The binder covers a helical, largely hydrophobic surface on a FliH/SctL family protein from Clostridioides. A stripe of isoleucine, leucine and methionine side chains runs along it, bordered by polar and charged groups, and the 87-residue minibinder lays its second and third helices against it. Every structure and outcome here is computed; nothing comes from a binding measurement.

Target sequence: MKNQANLILLQANEKMTEYIKEKNKEIVRLAINMASSVLKKHFEDEESMSDLLKQIIQDYEGSSSFIVRCNSFYKDNIEKEFELFKEETSLKSSVFVIADDSIDKGNAIIQKENGRIIVGIDCAMEKLKEELLGE

Starting binder: DFFDDKLDDIEDFLDDLDDIFDDDDEDEEEKMKKALKLYDKYHKKARKKLKELINDGDYTPEEFLKHILTIAKGAIKMEKKLLKKLS

Predicted starting complex, target first:
Amino acid sequence: MKNQANLILLQANEKMTEYIKEKNKEIVRLAINMASSVLKKHFEDEESMSDLLKQIIQDYEGSSSFIVRCNSFYKDNIEKEFELFKEETSLKSSVFVIADDSIDKGNAIIQKENGRIIVGIDCAMEKLKEELLGE
Amino acid sequence: DFFDDKLDDIEDFLDDLDDIFDDDDEDEEEKMKKALKLYDKYHKKARKKLKELINDGDYTPEEFLKHILTIAKGAIKMEKKLLKKLS
Repeated sequence: MKNQANLILLQANEKMTEYIKEKNKEIVRLAINMASSVLKKHFEDEESMSDLLKQIIQDYEGSSSFIVRCNSFYKDNIEKEFELFKEETSLKSSVFVIADDSIDKGNAIIQKENGRIIVGIDCAMEKLKEELLGE
Repeated sequence: DFFDDKLDDIEDFLDDLDDIFDDDDEDEEEKMKKALKLYDKYHKKARKKLKELINDGDYTPEEFLKHILTIAKGAIKMEKKLLKKLS
């Protein structure tokens, strides 16, 4: 009698635990999907990538050159905007763009002398998942 | 401000949850039923706020992500507090 009642209570607690965890996963999944949609929408504009790259490259101005690999959708805008940006800010670094359509829109790889920086949607989503799910 | 209301709601839910489990006049089964009802209420409210956030076009992408993160972290705090009481 007591052992059977204890087993029933333990099973009820396990069922409640699974219910709470599944409901919480629903909210976390919705949050992640919404963040992905917002970021994808932002990067539909050609100028969104050049704006992101300007901020990043300015923070690493100690490097002499940068090679940016990204979707061809952004290439012409980046080249145009960085010629203007270089003149306006007296940026001494050189920026070279390689179109690579294996890289989805919203992502880029910035190569510099001492390594590379991965930027964009996938990196931002990885950090968001780490914040919400832990490591 | 949308976020100000959201933050007050999280703290209120967490306080209400503490009050449920601090009630010495109720047995543990009744406390758990009340806590699950409160959790379900928070869960529905969080989902509603997330859907409303999509329809508000005034946020920058950075602000949007911050709001999403705050709502999701609130749900995680509710889960942690409830699971602690079940253990």

Substitutions are always in the binder, and each mutant is built on, and compared with, the best design so far.

The p.Leu53Glu mutant's predicted affinity for the target decreases. Both side chains only graze target Met34, so direct contacts explain little. Farther away, binder Tyr39 loses its hydrogen bonds to the target backbone.

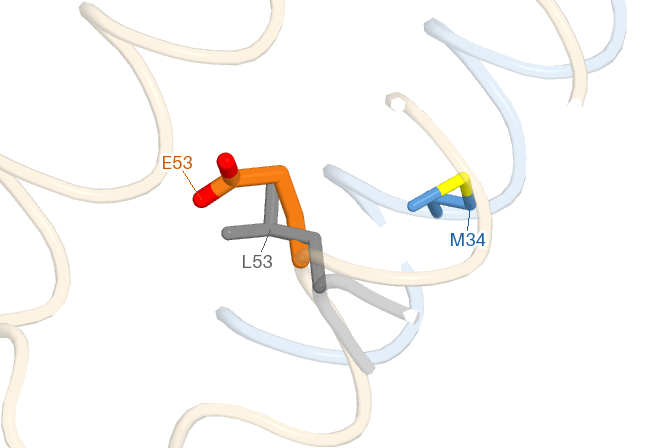
Close-up of p.Leu53Glu beside target Met34, with the old side chain gray, the new one orange and target residues blue. These views use one predicted model apiece and draw its polar contacts as dashes; the discussion ignores those that don't recur across predictions.

The mutant combining p.Ala46Glu and p.Leu65Val looks like a large step backward in predicted binding. Ala46 rests on target Ile27, and Leu65 on target Ala35 and Leu39; the mutant has no reliable placement. A buried charge or a shortened side chain could be responsible, but the two cannot be separated.

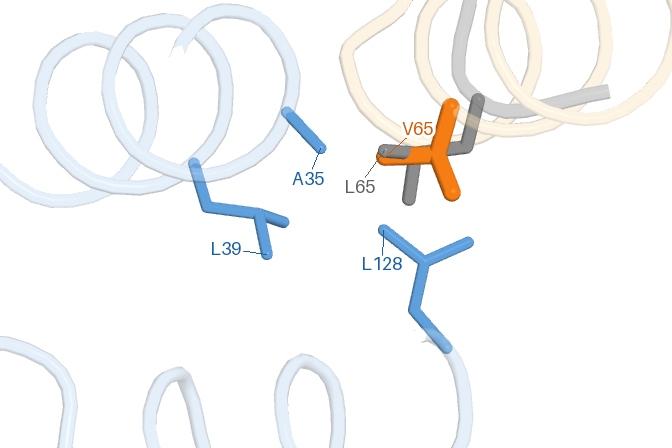
p.Leu65Val, overlaid on the earlier pose, with target Ala35, Leu39 and Leu128.

With p.Leu50Lys, the predicted outcome is a steep decline. Leu50 nestles among target Ile27, Leu30 and Met34, and with lysine the binder finds no dependable position. This oily patch probably cannot compensate for taking a charge out of water.

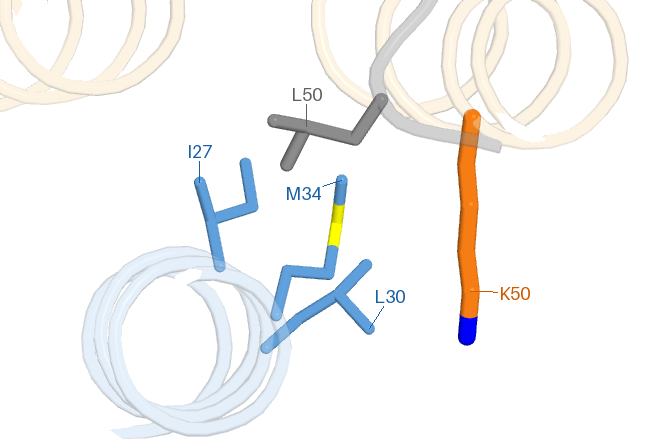
p.Leu50Lys, overlaid on the earlier pose, with target Ile27, Leu30 and Met34.

For p.Leu50Arg, modelled binding deteriorates sharply. Again, leucine's snug fit gives way to an uncertain complex. Arginine spreads its charge more widely than lysine, yet apparently suits this patch just as poorly.

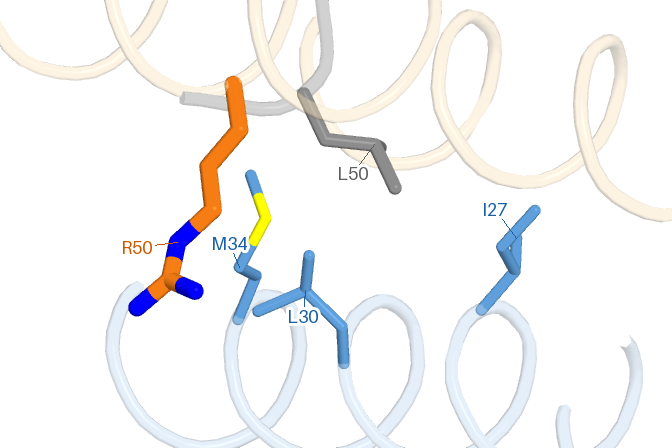
p.Leu50Arg, overlaid on the earlier pose, with target Ile27, Leu30 and Met34.

Next comes p.Glu79Trp, a predicted regression from the best design so far. Glu79 lies against target Ile20 and Asn24, hydrogen-bonding to the latter. Tryptophan reaches target Lys21 as well but drops that bond, while binder Leu83 loses Lys21 and Tyr39 loses its backbone bonds. The bulky ring may crowd its neighbors.

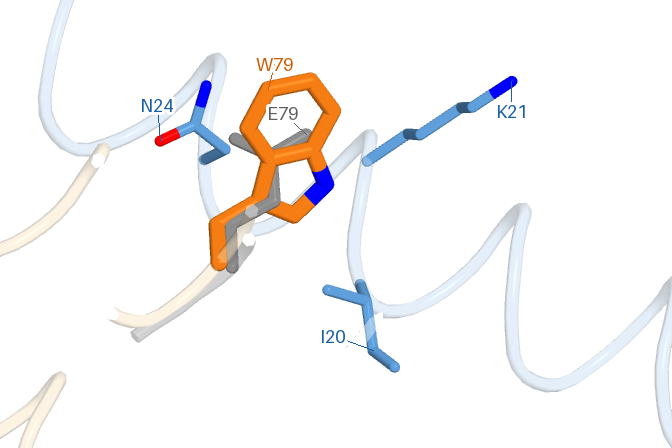
p.Glu79Trp with target Ile20, Lys21 and Asn24.

The p.Ile68Ala mutant's computed affinity falls. Ile68, in the third helix, fills the space over target Ala31, Met34 and Ala35, whereas alanine just brushes Ala31. Small target residues leave a hollow that probably needs a sizeable hydrophobic partner.

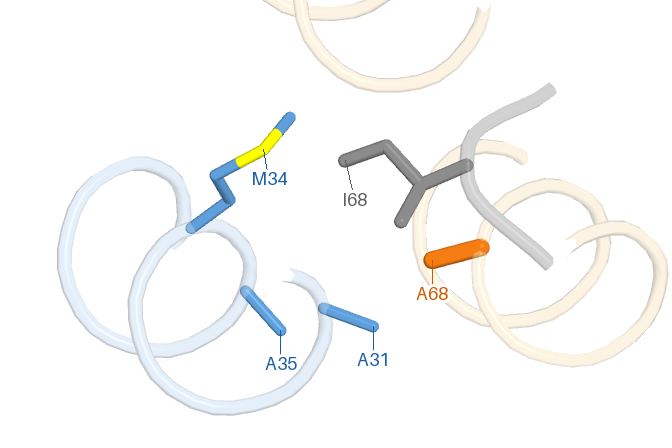
p.Ile68Ala with target Ala31, Met34 and Ala35.

Together, p.Ile54Val and p.Pro61Ser look like a wash in the prediction. The shorter valine largely gives up isoleucine's packing on target Met34, while serine keeps proline's contact with target His42 and adds a hydrogen bond. The effects may cancel, or both may be small.

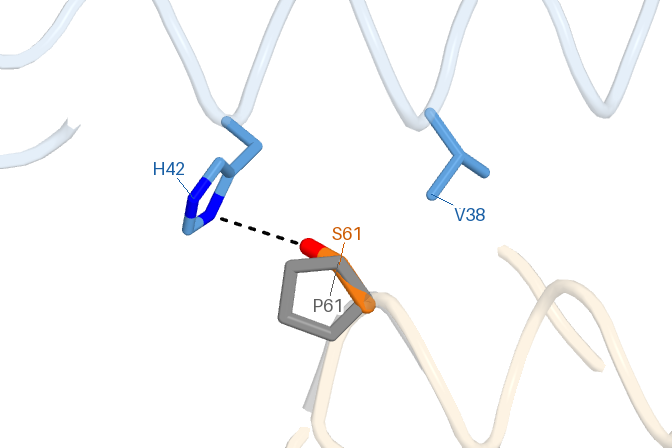
p.Pro61Ser with target Val38 and His42.

When the binder takes p.Lys73Trp, the expected result is a large decline in binding. Lys73 forms a salt bridge with target Glu131; tryptophan finds no lasting contact. Binder Leu69 and Ala72 also leave target Leu132, suggesting that this whole edge loosens.

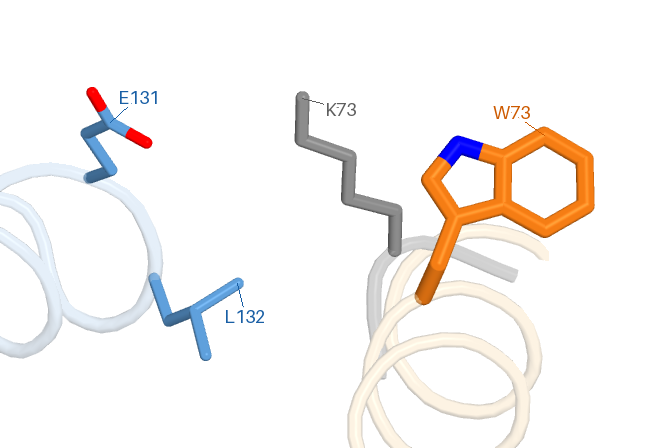
p.Lys73Trp with target Glu131 and Leu132.

With p.Ala75His, predicted binding improves. Histidine sits against target Ile27, as alanine does. Its ring may fill the space more fully, though the contacts offer no clear explanation. The substitution is carried forward.

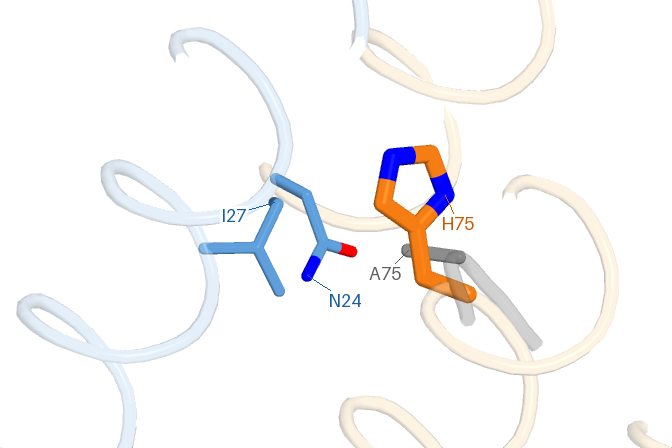
p.Ala75His with target Asn24 and Ile27.

Then comes p.Ile76Thr, a predicted improvement on the best design so far. Isoleucine's packing against target Val28 is traded for hydrogen bonds to target Asn24, including one involving backbone, and binder His75 now bonds to Asn24 too. Satisfying this polar amide amid hydrophobic neighbors plausibly outweighs the lost packing. Thr76 is kept alongside His75.

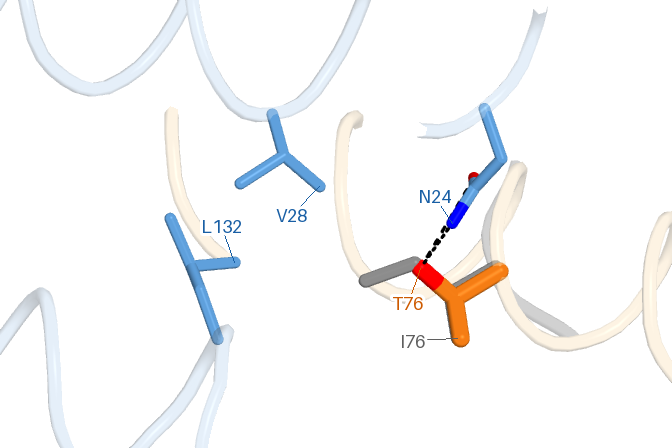
p.Ile76Thr with target Asn24, Val28 and Leu132.

The p.Leu65Ile mutant's predicted affinity is about maintained. Isoleucine keeps target Ala35 and touches Val38 in place of Leu39. The site seems to accept either shape of an equally large hydrophobic side chain, and Leu65 stays.

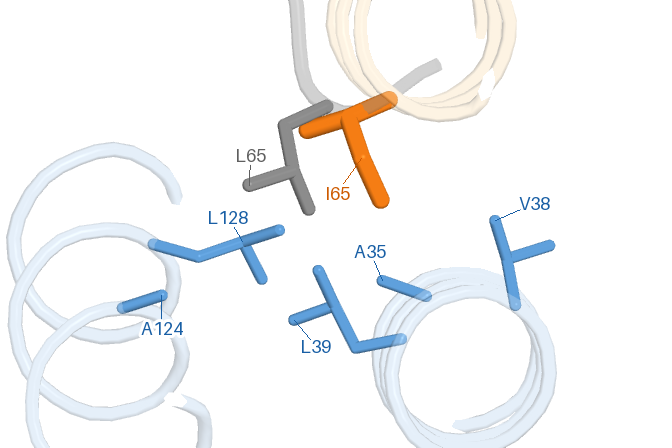
p.Leu65Ile with target Ala35, Val38, Leu39, Ala124 and Leu128.

The pairing of p.Lys73Ala and p.Lys80His looks like a step backward in modelled binding. Ala73 loses the salt bridge to target Glu131 and only skims Leu132, while His80 gives up lysine's faint contact with target Glu135. The missing bridge would fit the tryptophan result, although neither substitution is isolated here.

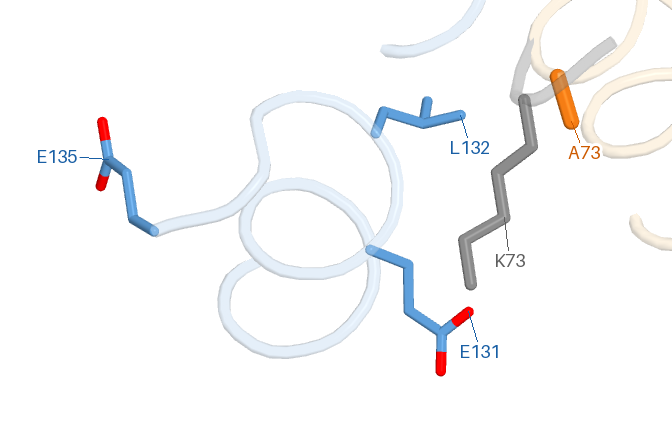
p.Lys73Ala with target Glu131, Leu132 and Glu135.

Introducing p.Leu65Arg and p.Glu79Tyr brings a predicted decline. Arginine abandons target Ala35 and Leu39 and merely brushes Lys127 and Leu128. Tyrosine, like tryptophan before it, adds target Lys21 to its contacts while binder Leu83 loses it. Either lost hydrophobic packing or aromatic crowding could account for the result.

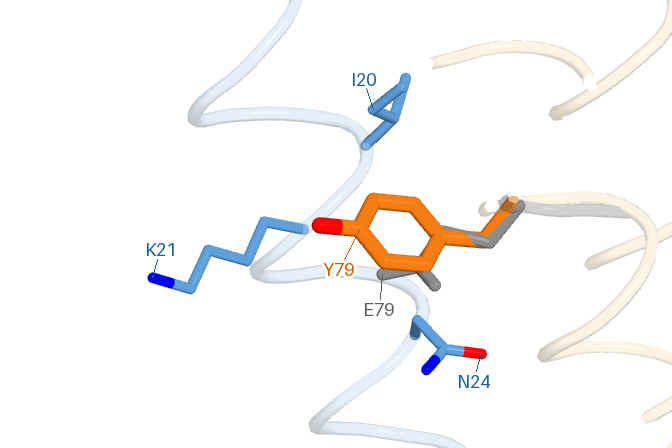
p.Glu79Tyr with target Ile20, Lys21 and Asn24.

For p.Ala46Gly with p.Arg47Met, computed binding deteriorates. Position 46 hardly touches target Ile27 either way, and methionine retains arginine's packing on Ile27 and Leu30. However, binder His43 loses its hydrogen bond to target Glu26. Glycine may loosen the helix, or removing a positive charge near Glu26 may be costly.

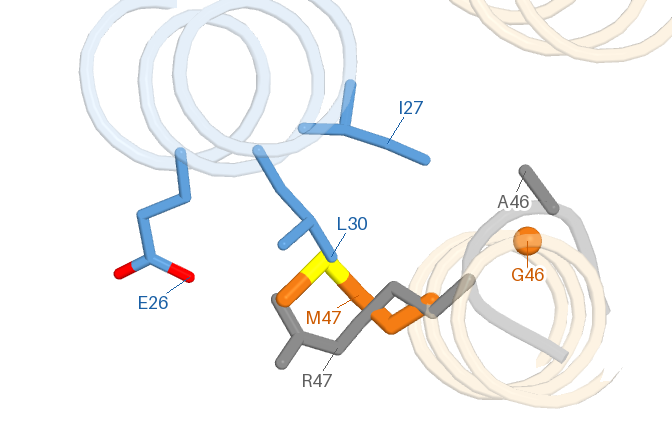
p.Arg47Met and p.Ala46Gly with target Glu26, Ile27 and Leu30.

Next is p.Glu28Lys, with essentially no predicted change from the best design so far. Neither side chain at this second-helix position holds a contact with the target, which probably explains why reversing the charge matters so little. It is not retained.

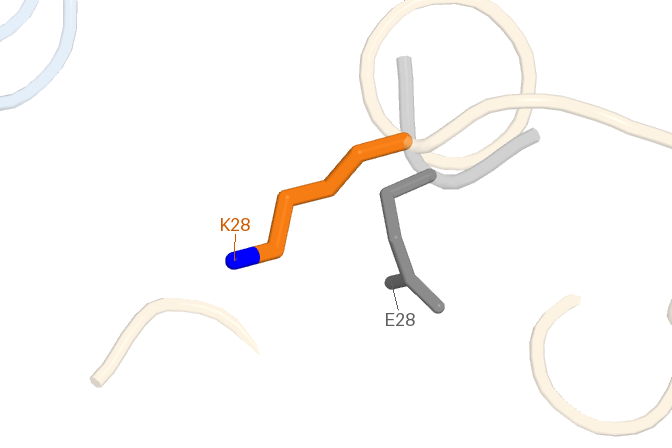
p.Glu28Lys, with no target residue near enough to draw.

The p.Met32Glu mutant's expected affinity holds about steady. Glutamate leans on target Met16 just as methionine does. At this end of the interface, its carbon chain can presumably touch the target while its charge stays in water. Met32 remains.

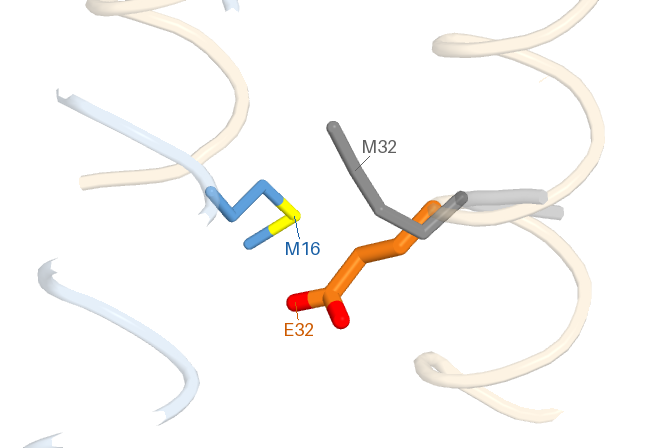
p.Met32Glu with target Met16.

The mutant carrying p.Ile54Tyr and p.Leu69Ala looks like an improvement in predicted binding. Tyrosine keeps target Met34, extends to Ser37 and Val38, and hydrogen-bonds to Ser37. Ala69 surrenders most of leucine's contact with target Leu128, Glu131 and Leu132, while binder Ala72 regains Leu132. The ring's reach may help, as may the room left by alanine; credit cannot be divided. Both are carried forward.

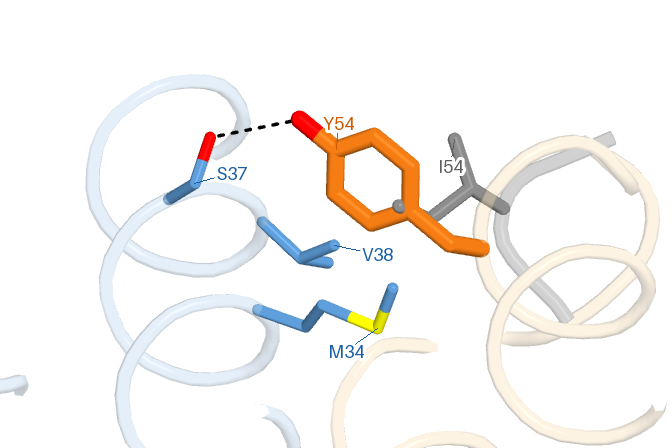
p.Ile54Tyr with target Met34, Ser37 and Val38.

With p.Leu83Lys, the predicted outcome is little change. Leucine covers target Thr17, Ile20 and Lys21; lysine keeps only Thr17, while binder Glu79 picks up Lys21. This peripheral site seems forgiving, and Leu83 stays.

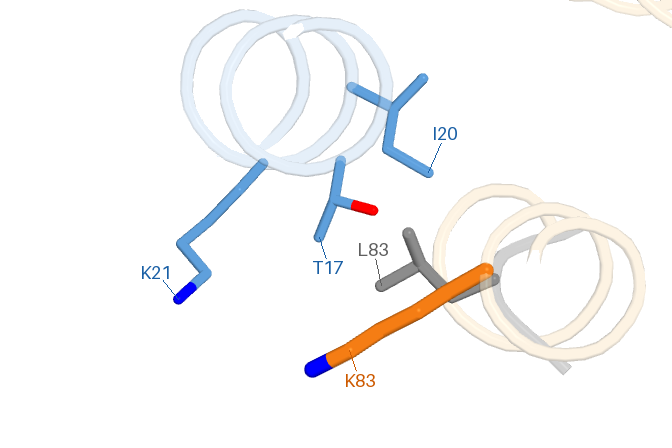
p.Leu83Lys with target Thr17, Ile20 and Lys21.

The best design overall carries p.Ile54Tyr, p.Leu69Ala, p.Ala75His and p.Ile76Thr. It is predicted to bind far better than the starting binder, with a confidently modelled interface.

Final binder: DFFDDKLDDIEDFLDDLDDIFDDDDEDEEEKMKKALKLYDKYHKKARKKLKELYNDGDYTPEEFLKHIATIAKGHTKMEKKLLKKLS

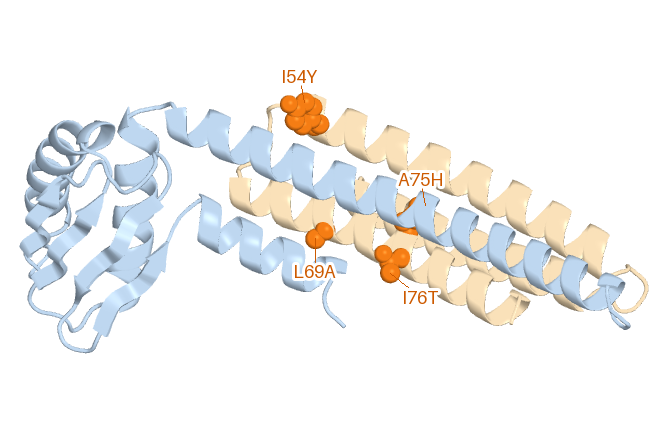
The whole final complex, with the target pale blue, the binder pale orange and side chains that differ from the start as orange spheres.

For this target, the predictions favor a hydrophobic center: binder Leu50 against target Ile27, Leu30 and Met34, Ile68 over target Ala31 and Met34, and leucine or isoleucine at binder position 65 against target Ala35. Around it, they favor matched polar partners: binder His75 and Thr76 for target Asn24, and binder Lys73 for target Glu131. Binder Tyr54, reaching target Ser37, is favored in combination with Ala69, and the Ala46 and Arg47 pair near target Glu26 and Ile27 is best left intact.

The predictions argue against positive charge at binder position 50, glutamate at 53, shrinking 68 to alanine, replacing the lysine at 73, and large aromatic rings at 79. Binder positions 28, 32 and 83 tolerate the charged side chains tried, making them the likeliest places to adjust surface charge at little predicted cost.